# Side-chain replacements in a minibinder for a single-stranded DNA-binding protein

The target is the single-stranded DNA-binding protein of Granulicatella sp. zg-ZJ.

Target sequence: MNCVNITGYLTKELSLKILENGTKVLNIRLANNQSKKNTSGEYEVCFFNMVAYNQIAENMCQHLKKGDRIGVTGKLISEQYRDKENRECEITKITIQHVDYLM

Starting binder sequence: GLEAALARLFGGLDIRAEARAARQFMVMDRVIQELNRGQPLSDEAFRRFRAYRHEFLEQIPDDASEAEVERRFRAFLARKEQ

Predicted starting complex, target first:
């Protein structure tokens, strides 16, 4: 089983990318305010990197802005890439499968 | 002792600004929830309050405290909802 359910805020404007093969990609960071407060009395915030593809990515860009709250259902994925020095690197992201537009 | 922290805190400083923004957004949602007496928003009210929130965000400093955001947002909504 590989399932993630997270709510949070978009802290940056959304920017749709189109790959050479025509795939539409949206990378976002979702800020999840935790119920726990730090020593300064502020709610702790966790950040999650997420990716959406094609129709989901287009719909998100069309309907969402910085400051909007969403609910995400998706899966954890590991993406490999090579950096400028051709070293193999790995990042964990959430692939978005469904979005609930919240307030 | 800023050295070990500096290499990582450069990204960490961006994260703190994003965390502050997320807290500001949460405060505004709480104000809206209070004004709507904790009820789900109708589709029309959702669109209206979302538009107000985005308009308000254009007016506030990035570093405004949660208390300042709450106070100013309440005043802003009172003017919009007259």
């Amino acid at each position: 089983m590989n399932c993630v359910n997270i709510t949070g805020y978009l802290t940056k404007e959304l920017s749709l990318k189109i790959l050479e093969n025509g795939t539409k990609v949206l990378n976002i960071r979702l800020a999840n305010n935790q119920s726990k407060k730090n020593t300064s009395g502020e709610y702790e915030v966790c950040f999650f990197n997420m990716v959406a593809y094609n129709q989901i990515a287009e719909n998100m860009c069309q309907h969402l802005k910085k400051g909007d709250r969403i609910g995400v259902t998706g899966k954890l994925i590991s993406e490999q890439y090579r950096d400028k020095e051709n070293r193999e690197c790995e990042i964990t992201k959430i692939t978005i499968q469904h979005v609930d537009y919240l307030m | 002792g800023l050295e070990a922290a500096l290499a990582r805190l450069f990204g960490g400083l961006d994260i703190r600004a994003e965390a502050r923004a997320a807290r500001q957004f949460m405060v505004m949602d709480r104000v809206i929830q209070e004004l709507n007496r904790g009820q789900p928003l109708s589709d029309e009210a959702f669109r209206r309050f979302r538009a107000y929130r985005h308009e308000f965000l254009e007016q506030i400093p990035d570093d405004a405290s949660e208390a300042e955001v709450e106070r100013r947002f309440r005043a802003f909504l009172a003017r919009k909802e007259q």

All structures and binding outcomes described here are computed predictions, not measurements.

Design 1. With L41Q in the starting binder, the modelled interface is essentially unchanged. Leu41, in a binder loop, rests against the target's Met103. The polar glutamine finds no lasting partner, but the binder's Ile32 now touches Met103, which may offset the loss. The starting binder remains the template, the best design so far and the basis for the next replacement.

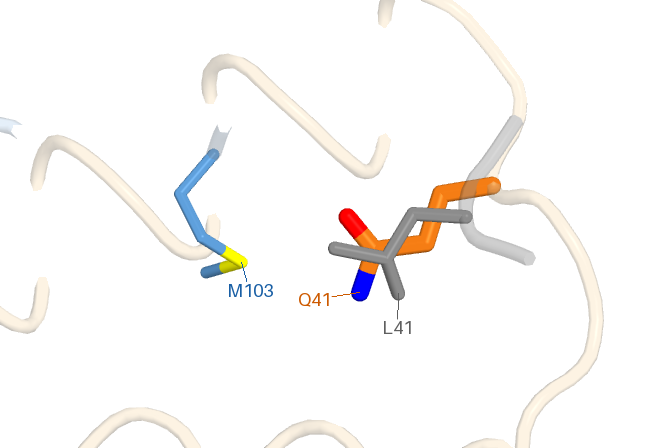
L41Q beside the target's Met103, with the old side chain in gray, the new one in orange and target residues in blue. These views use one predicted model apiece and draw its polar contacts as dashes; a bond that most other predictions lack is treated as absent in the text.

Design 2. L41I leaves the modelled interaction about as strong as before. Isoleucine preserves the nonpolar contact with the target's Met103, while the binder's Arg50 loses touch with that methionine and His54 with the target's Lys66 and Gly67. Position 41 appears tolerant, and the template keeps its leucine.

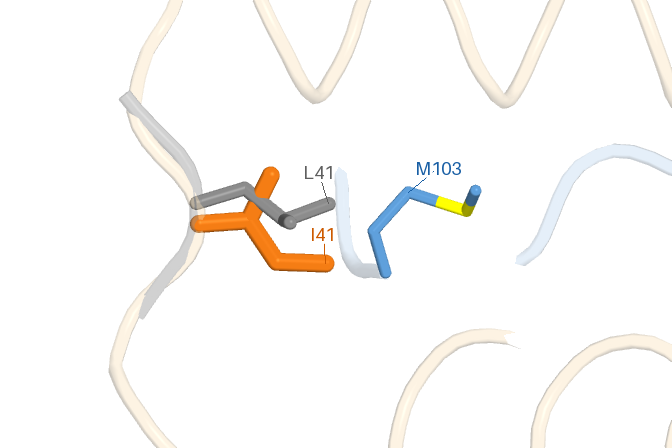
L41I and the target's Met103.

Design 3. The replacement R53D makes the modelled interface deteriorate sharply. Arg53, on the binder's third helix, forms a hydrogen bond to the backbone of the target's Gly67 and a salt bridge with Asp68. The variant has no reliable docking geometry, so its contacts cannot be read. A short, negative aspartate would probably fall short of the backbone and be repelled by Asp68. The template retains arginine.

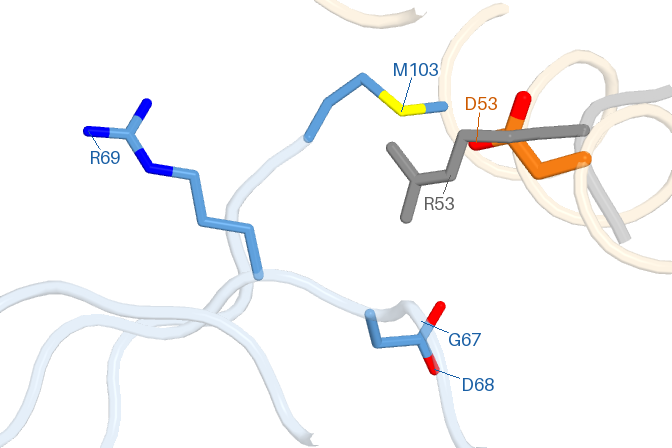
R53D laid onto the template's pose, with the target's Gly67, Asp68, Arg69 and Met103.

Design 4. Under A22H, the modelled interaction gets weaker. Ala22, on the binder's second helix, lies against Val45 in a strand of the target, and with histidine the binder can no longer be placed with confidence. The likely explanation is steric: where a helix sits close to a sheet, there may be room for a methyl group but not for a ring. Alanine stays.

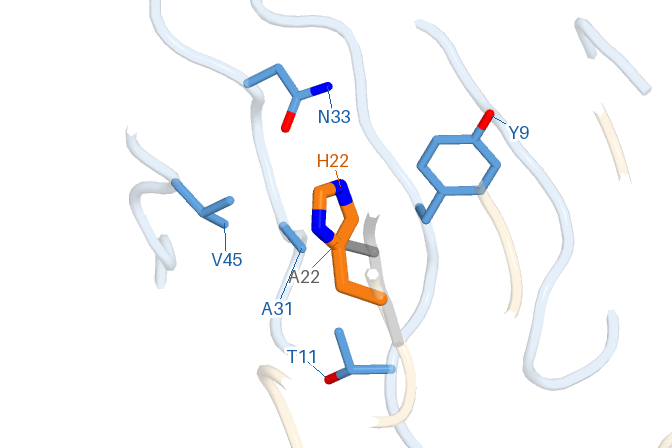
A22H among the target's Tyr9, Thr11, Ala31, Asn33 and Val45.

Design 5. M26A/D62E is introduced, and the modelled interface improves. Met26, on the second helix, spans the target's Tyr9, Asn33 and Tyr43, whereas alanine reaches only Tyr9. Binder loop position 62 has no persistent target contact as either acid, and His54 slips away from the target's Gly67. These losses do not explain the gain. A smaller residue at 26 may let the helix settle more comfortably, but neither replacement is tested alone. Both enter the template.

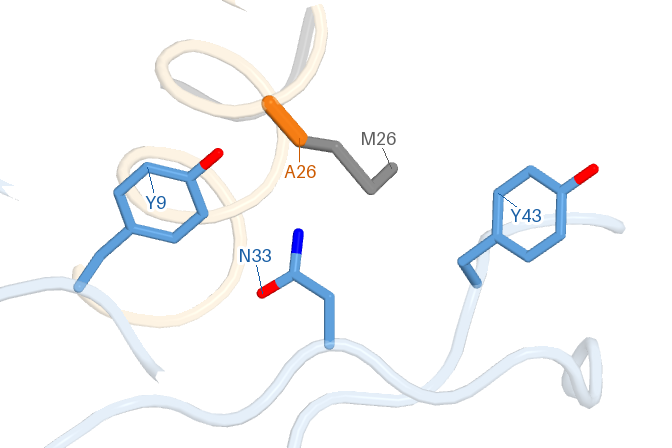
M26A with the target's Tyr9, Asn33 and Tyr43.

Design 6. Q33H makes no appreciable difference to the modelled interface. At this position, farther along the binder's second helix, neither glutamine nor histidine engages the target consistently, so one polar side chain replaces another with nothing evident gained or lost. The template stays as it is.

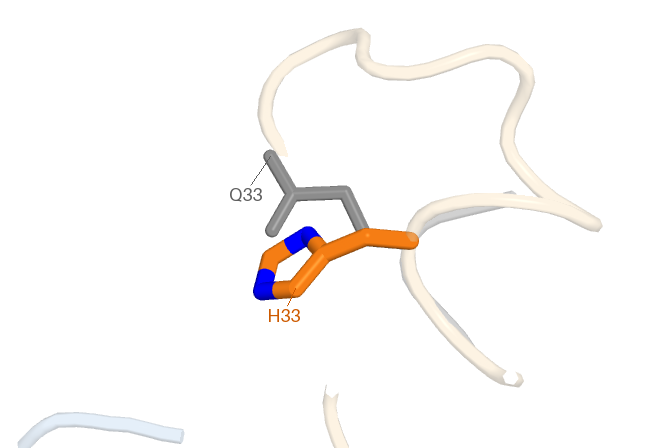
Q33H, with no target residue near enough to be drawn.

Design 7. When L13F is made, the modelled interaction gets stronger. Leu13, in the loop before the binder's second helix, has no stable contact with the target. Phenylalanine reaches the target's Arg29 and Phe47, and an aromatic ring suits both a flat, positive guanidinium group and another ring. The added packing seems to outweigh the loss of a salt bridge between the binder's Glu18 and the target's Lys12. Phe13 is carried forward.

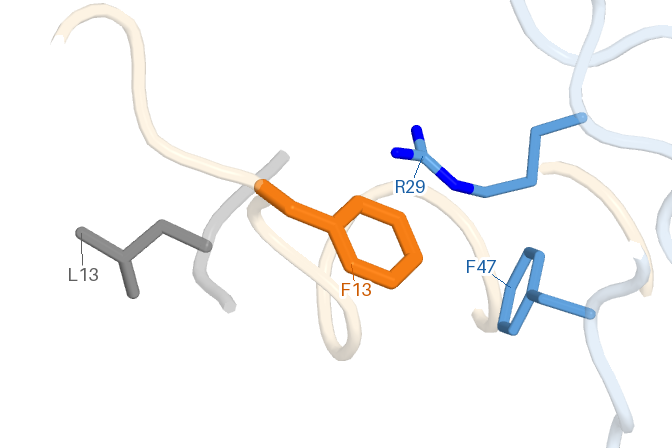
L13F with the target's Arg29 and Phe47, the old binder laid onto the new pose.

Design 8. After D29E, the modelled interface is neither better nor worse to any clear degree. Asp29, on the second helix, lies against the target's Tyr9 and forms a hydrogen bond with it. The longer glutamate keeps that bond, adds a salt bridge to Arg69 and trades packing on Tyr9 for packing on Met103. Elsewhere, the binder's Ile32 gains contact with Met103, Arg50 loses it, and Arg53 gives up its bond to the target's Gly67. The gains and losses may simply cancel, and aspartate is retained.

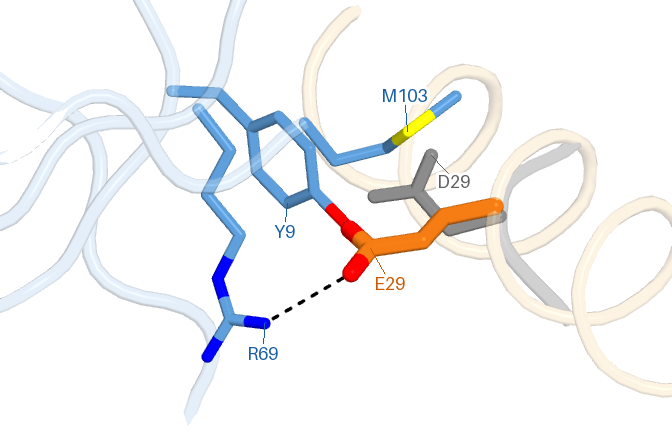
D29E with the target's Tyr9, Arg69 and Met103.

Design 9. R23M is next, and the modelled interaction becomes much weaker. From the second helix, Arg23 lies along the target's Glu42 and Val45, forms a salt bridge with Glu42 and donates a hydrogen bond to the Tyr43 backbone. No dependable arrangement of the complex emerges with methionine. It can imitate the nonpolar stem of arginine but not the charged tip, which suggests that the polar bonds matter most here. Arg23 stays in the template.

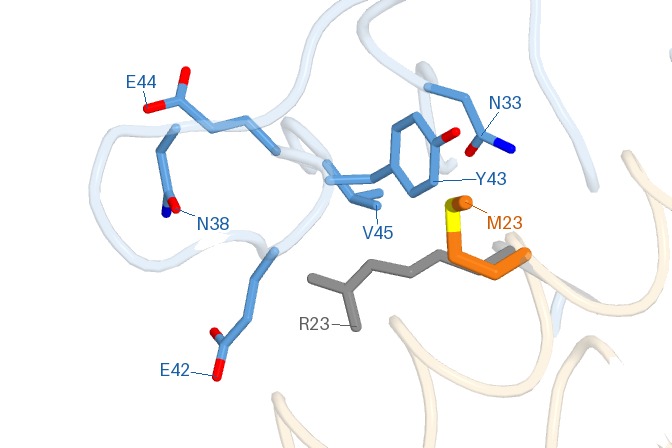
R23M near the target's Glu42, Tyr43 and Val45.

Design 10. With the pair E3Y/A22Y, the modelled interface deteriorates severely. Glu3, on the binder's first helix, has no regular target partner, while the template's Ala22 touches the target's Val45 and bonds through its backbone to Asn33. The variant's placement is uncertain. Crowding by Tyr22 would agree with the histidine result in design 4, although a contribution from Tyr3 cannot be excluded. Neither replacement is kept.

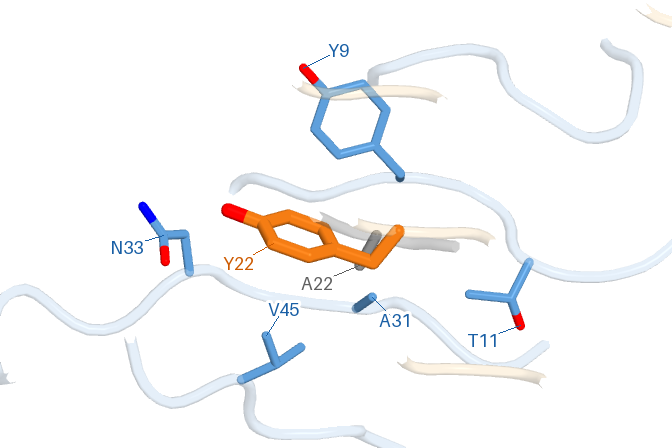
A22Y among the target's Tyr9, Thr11, Ala31, Asn33 and Val45.

Design 11. R53K yields a stronger modelled interaction. In the current template, Arg53 bonds to the backbone of the target's Gly67 and touches Met103. Lysine keeps only the Met103 contact, and the binder's Arg50 loses its own contact with that residue, so the contacts do not account for the gain. Unlike the aspartate of design 3, lysine preserves a positive charge near the target's Asp68, and its slimmer tip may fit more easily. Lys53 joins the template.

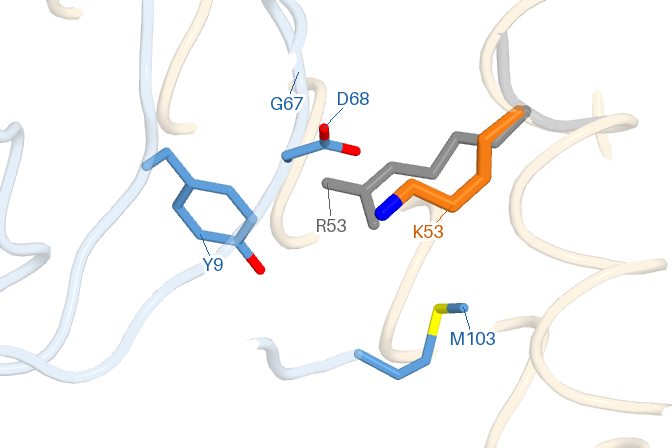
R53K with the target's Tyr9, Gly67, Asp68 and Met103.

Design 12. On making F25N, the modelled interface deteriorates markedly. Phe25, midway along the second helix, covers the target's Tyr9, Thr11, Lys66 and Gly67. The small, polar asparagine retains only Tyr9. Although the backbone of the binder's Ala26 gains a bond to Tyr9, Phe13 parts from the target's Phe47, and Glu18 loses its bond to Thr11 and its packing on Lys12. The ring appears both to fill its own site and to steady neighboring contacts, and the template keeps it.

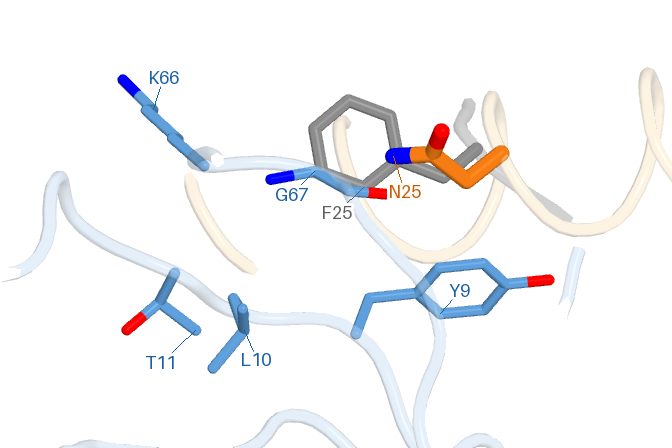
F25N with the target's Tyr9, Thr11, Lys66 and Gly67.

Design 13. R50M/K53M, both on the third helix, leaves the modelled interaction far weaker. In the template, Arg50 bonds to the backbone of the target's His63 and forms a salt bridge with Asp68, while Lys53 touches Met103. The variant does not settle into a credible pose. Removing both positive charges near Asp68 is a plausible cause, but the share of each replacement is unknown. Both are discarded.

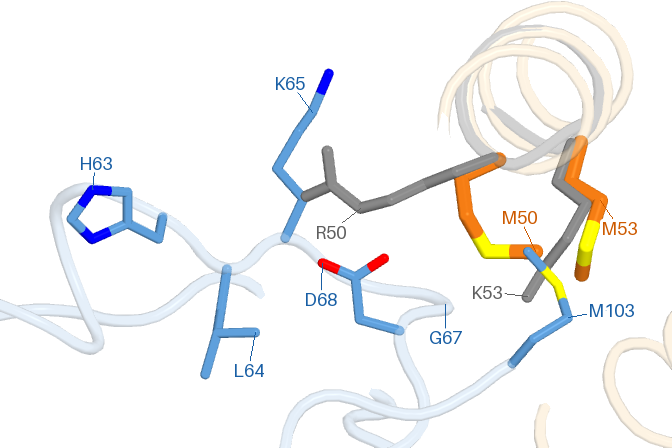
R50M/K53M laid onto the template's pose, with the target's His63, Gly67, Asp68 and Met103.

Design 14. For F25K, the modelled interface deteriorates greatly. Lysine still reaches the target's Tyr9 and Gly67 but not Thr11 or Lys66. The binder's Phe13 picks up a contact with Thr11, while Glu18 loses its hold on Thr11 and Lys12. Since asparagine also fares poorly, the common defect is probably the absence of a broad hydrophobic face, which a long, flexible chain cannot supply. Phe25 remains.

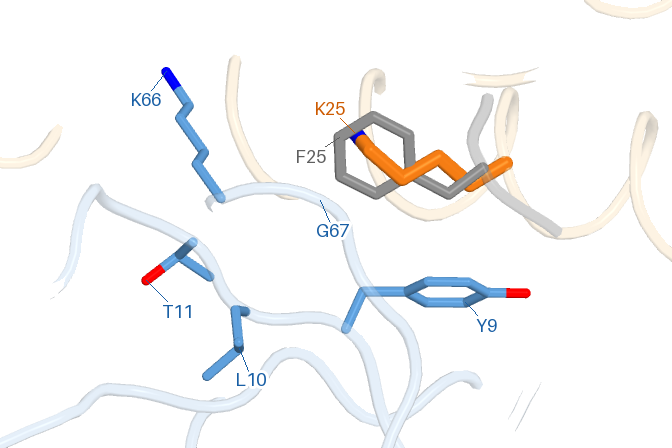
F25K with the target's Tyr9, Thr11, Lys66 and Gly67.

Design 15. Combining F25K/K53R makes the modelled interaction much weaker than the template's. Arg53 restores the hydrogen bond to the target's Gly67 backbone and still touches Met103, but Lys25 and the binder's Glu18 show the same losses as in design 14. F25K alone is enough for a large decline, and arginine does not rescue it. The template is unchanged.

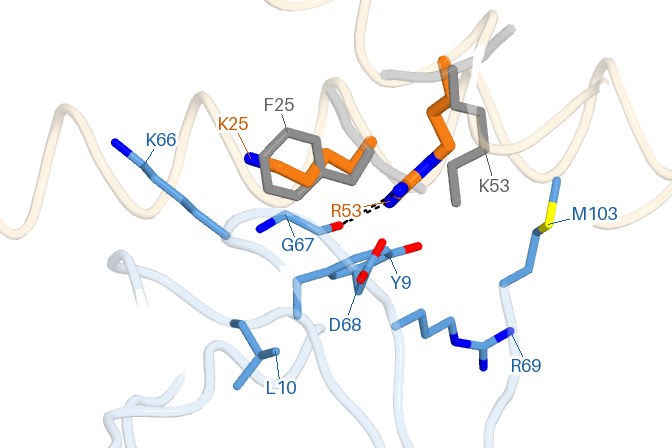
F25K/K53R with the target's Tyr9, Lys66, Gly67, Asp68 and Met103.

Design 16. Q33H is tried on the present template, and the modelled interface improves. Gln33 only grazes the target's Met103, whereas histidine forms a hydrogen bond to its backbone; the binder's Lys53 meanwhile loses contact with that residue. The same replacement is neutral in design 6, before L13F and R53K. Those changes may shift the binder enough to bring the imidazole within reach, so a neutral result need not hold in another background. His33 is kept.

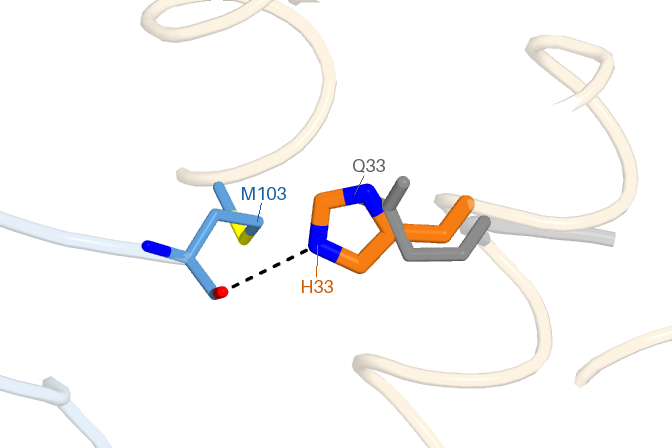
Q33H and the target's Met103.

Design 16 is the best overall. It carries L13F/M26A/Q33H/R53K/D62E, and its modelled interaction is far stronger than that of the starting binder, with a confidently predicted interface.

Final binder sequence: GLEAALARLFGGFDIRAEARAARQFAVMDRVIHELNRGQPLSDEAFRRFRAYKHEFLEQIPEDASEAEVERRFRAFLARKEQ

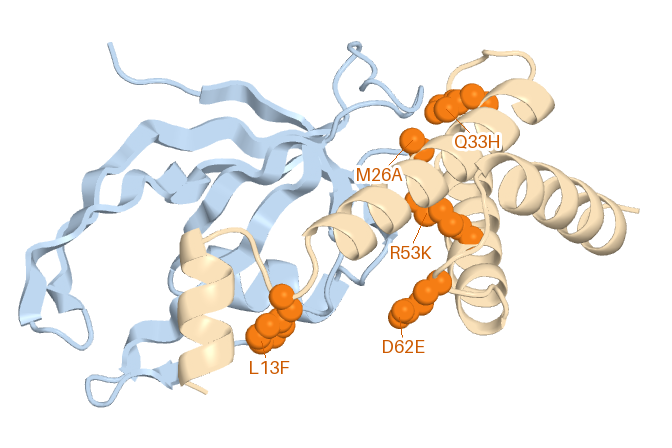
The final complex, with the target in pale blue, the binder in pale orange and the side chains that differ from the start as orange spheres.

The predictions favor a binder whose second helix lies closely along the target's strands. They call for a broad aromatic side chain at binder position 25, over the target's Tyr9, Thr11, Lys66 and Gly67, and a small one at 22, against Val45. Alanine also serves at 26, though it is tested only together with Glu62. Polar support comes from Arg23, facing the target's Glu42 and Tyr43 backbone, from Glu18, facing Thr11 and Arg29, and from either acid at 29, facing Tyr9. The binder's Ile15 and Ala19 cover the target's Phe47. Phenylalanine is favored over leucine at 13, although its contacts are not evident in the final model.

On the third helix, the predictions favor positive charge near the target's Asp68, with arginine at 50 and lysine at 53, which in the final model bonds to the Gly67 backbone. His54 also bonds to Asp68. The binder's Phe46 covers the target's Tyr101, Leu102 and Met103, and His33 adds a backbone bond at that end, where position 41 is forgiving. The changes to avoid are rings at 22, asparagine or lysine in place of Phe25, loss of the charged tip at 23, an acid at 53, and neutralizing 50 and 53 together.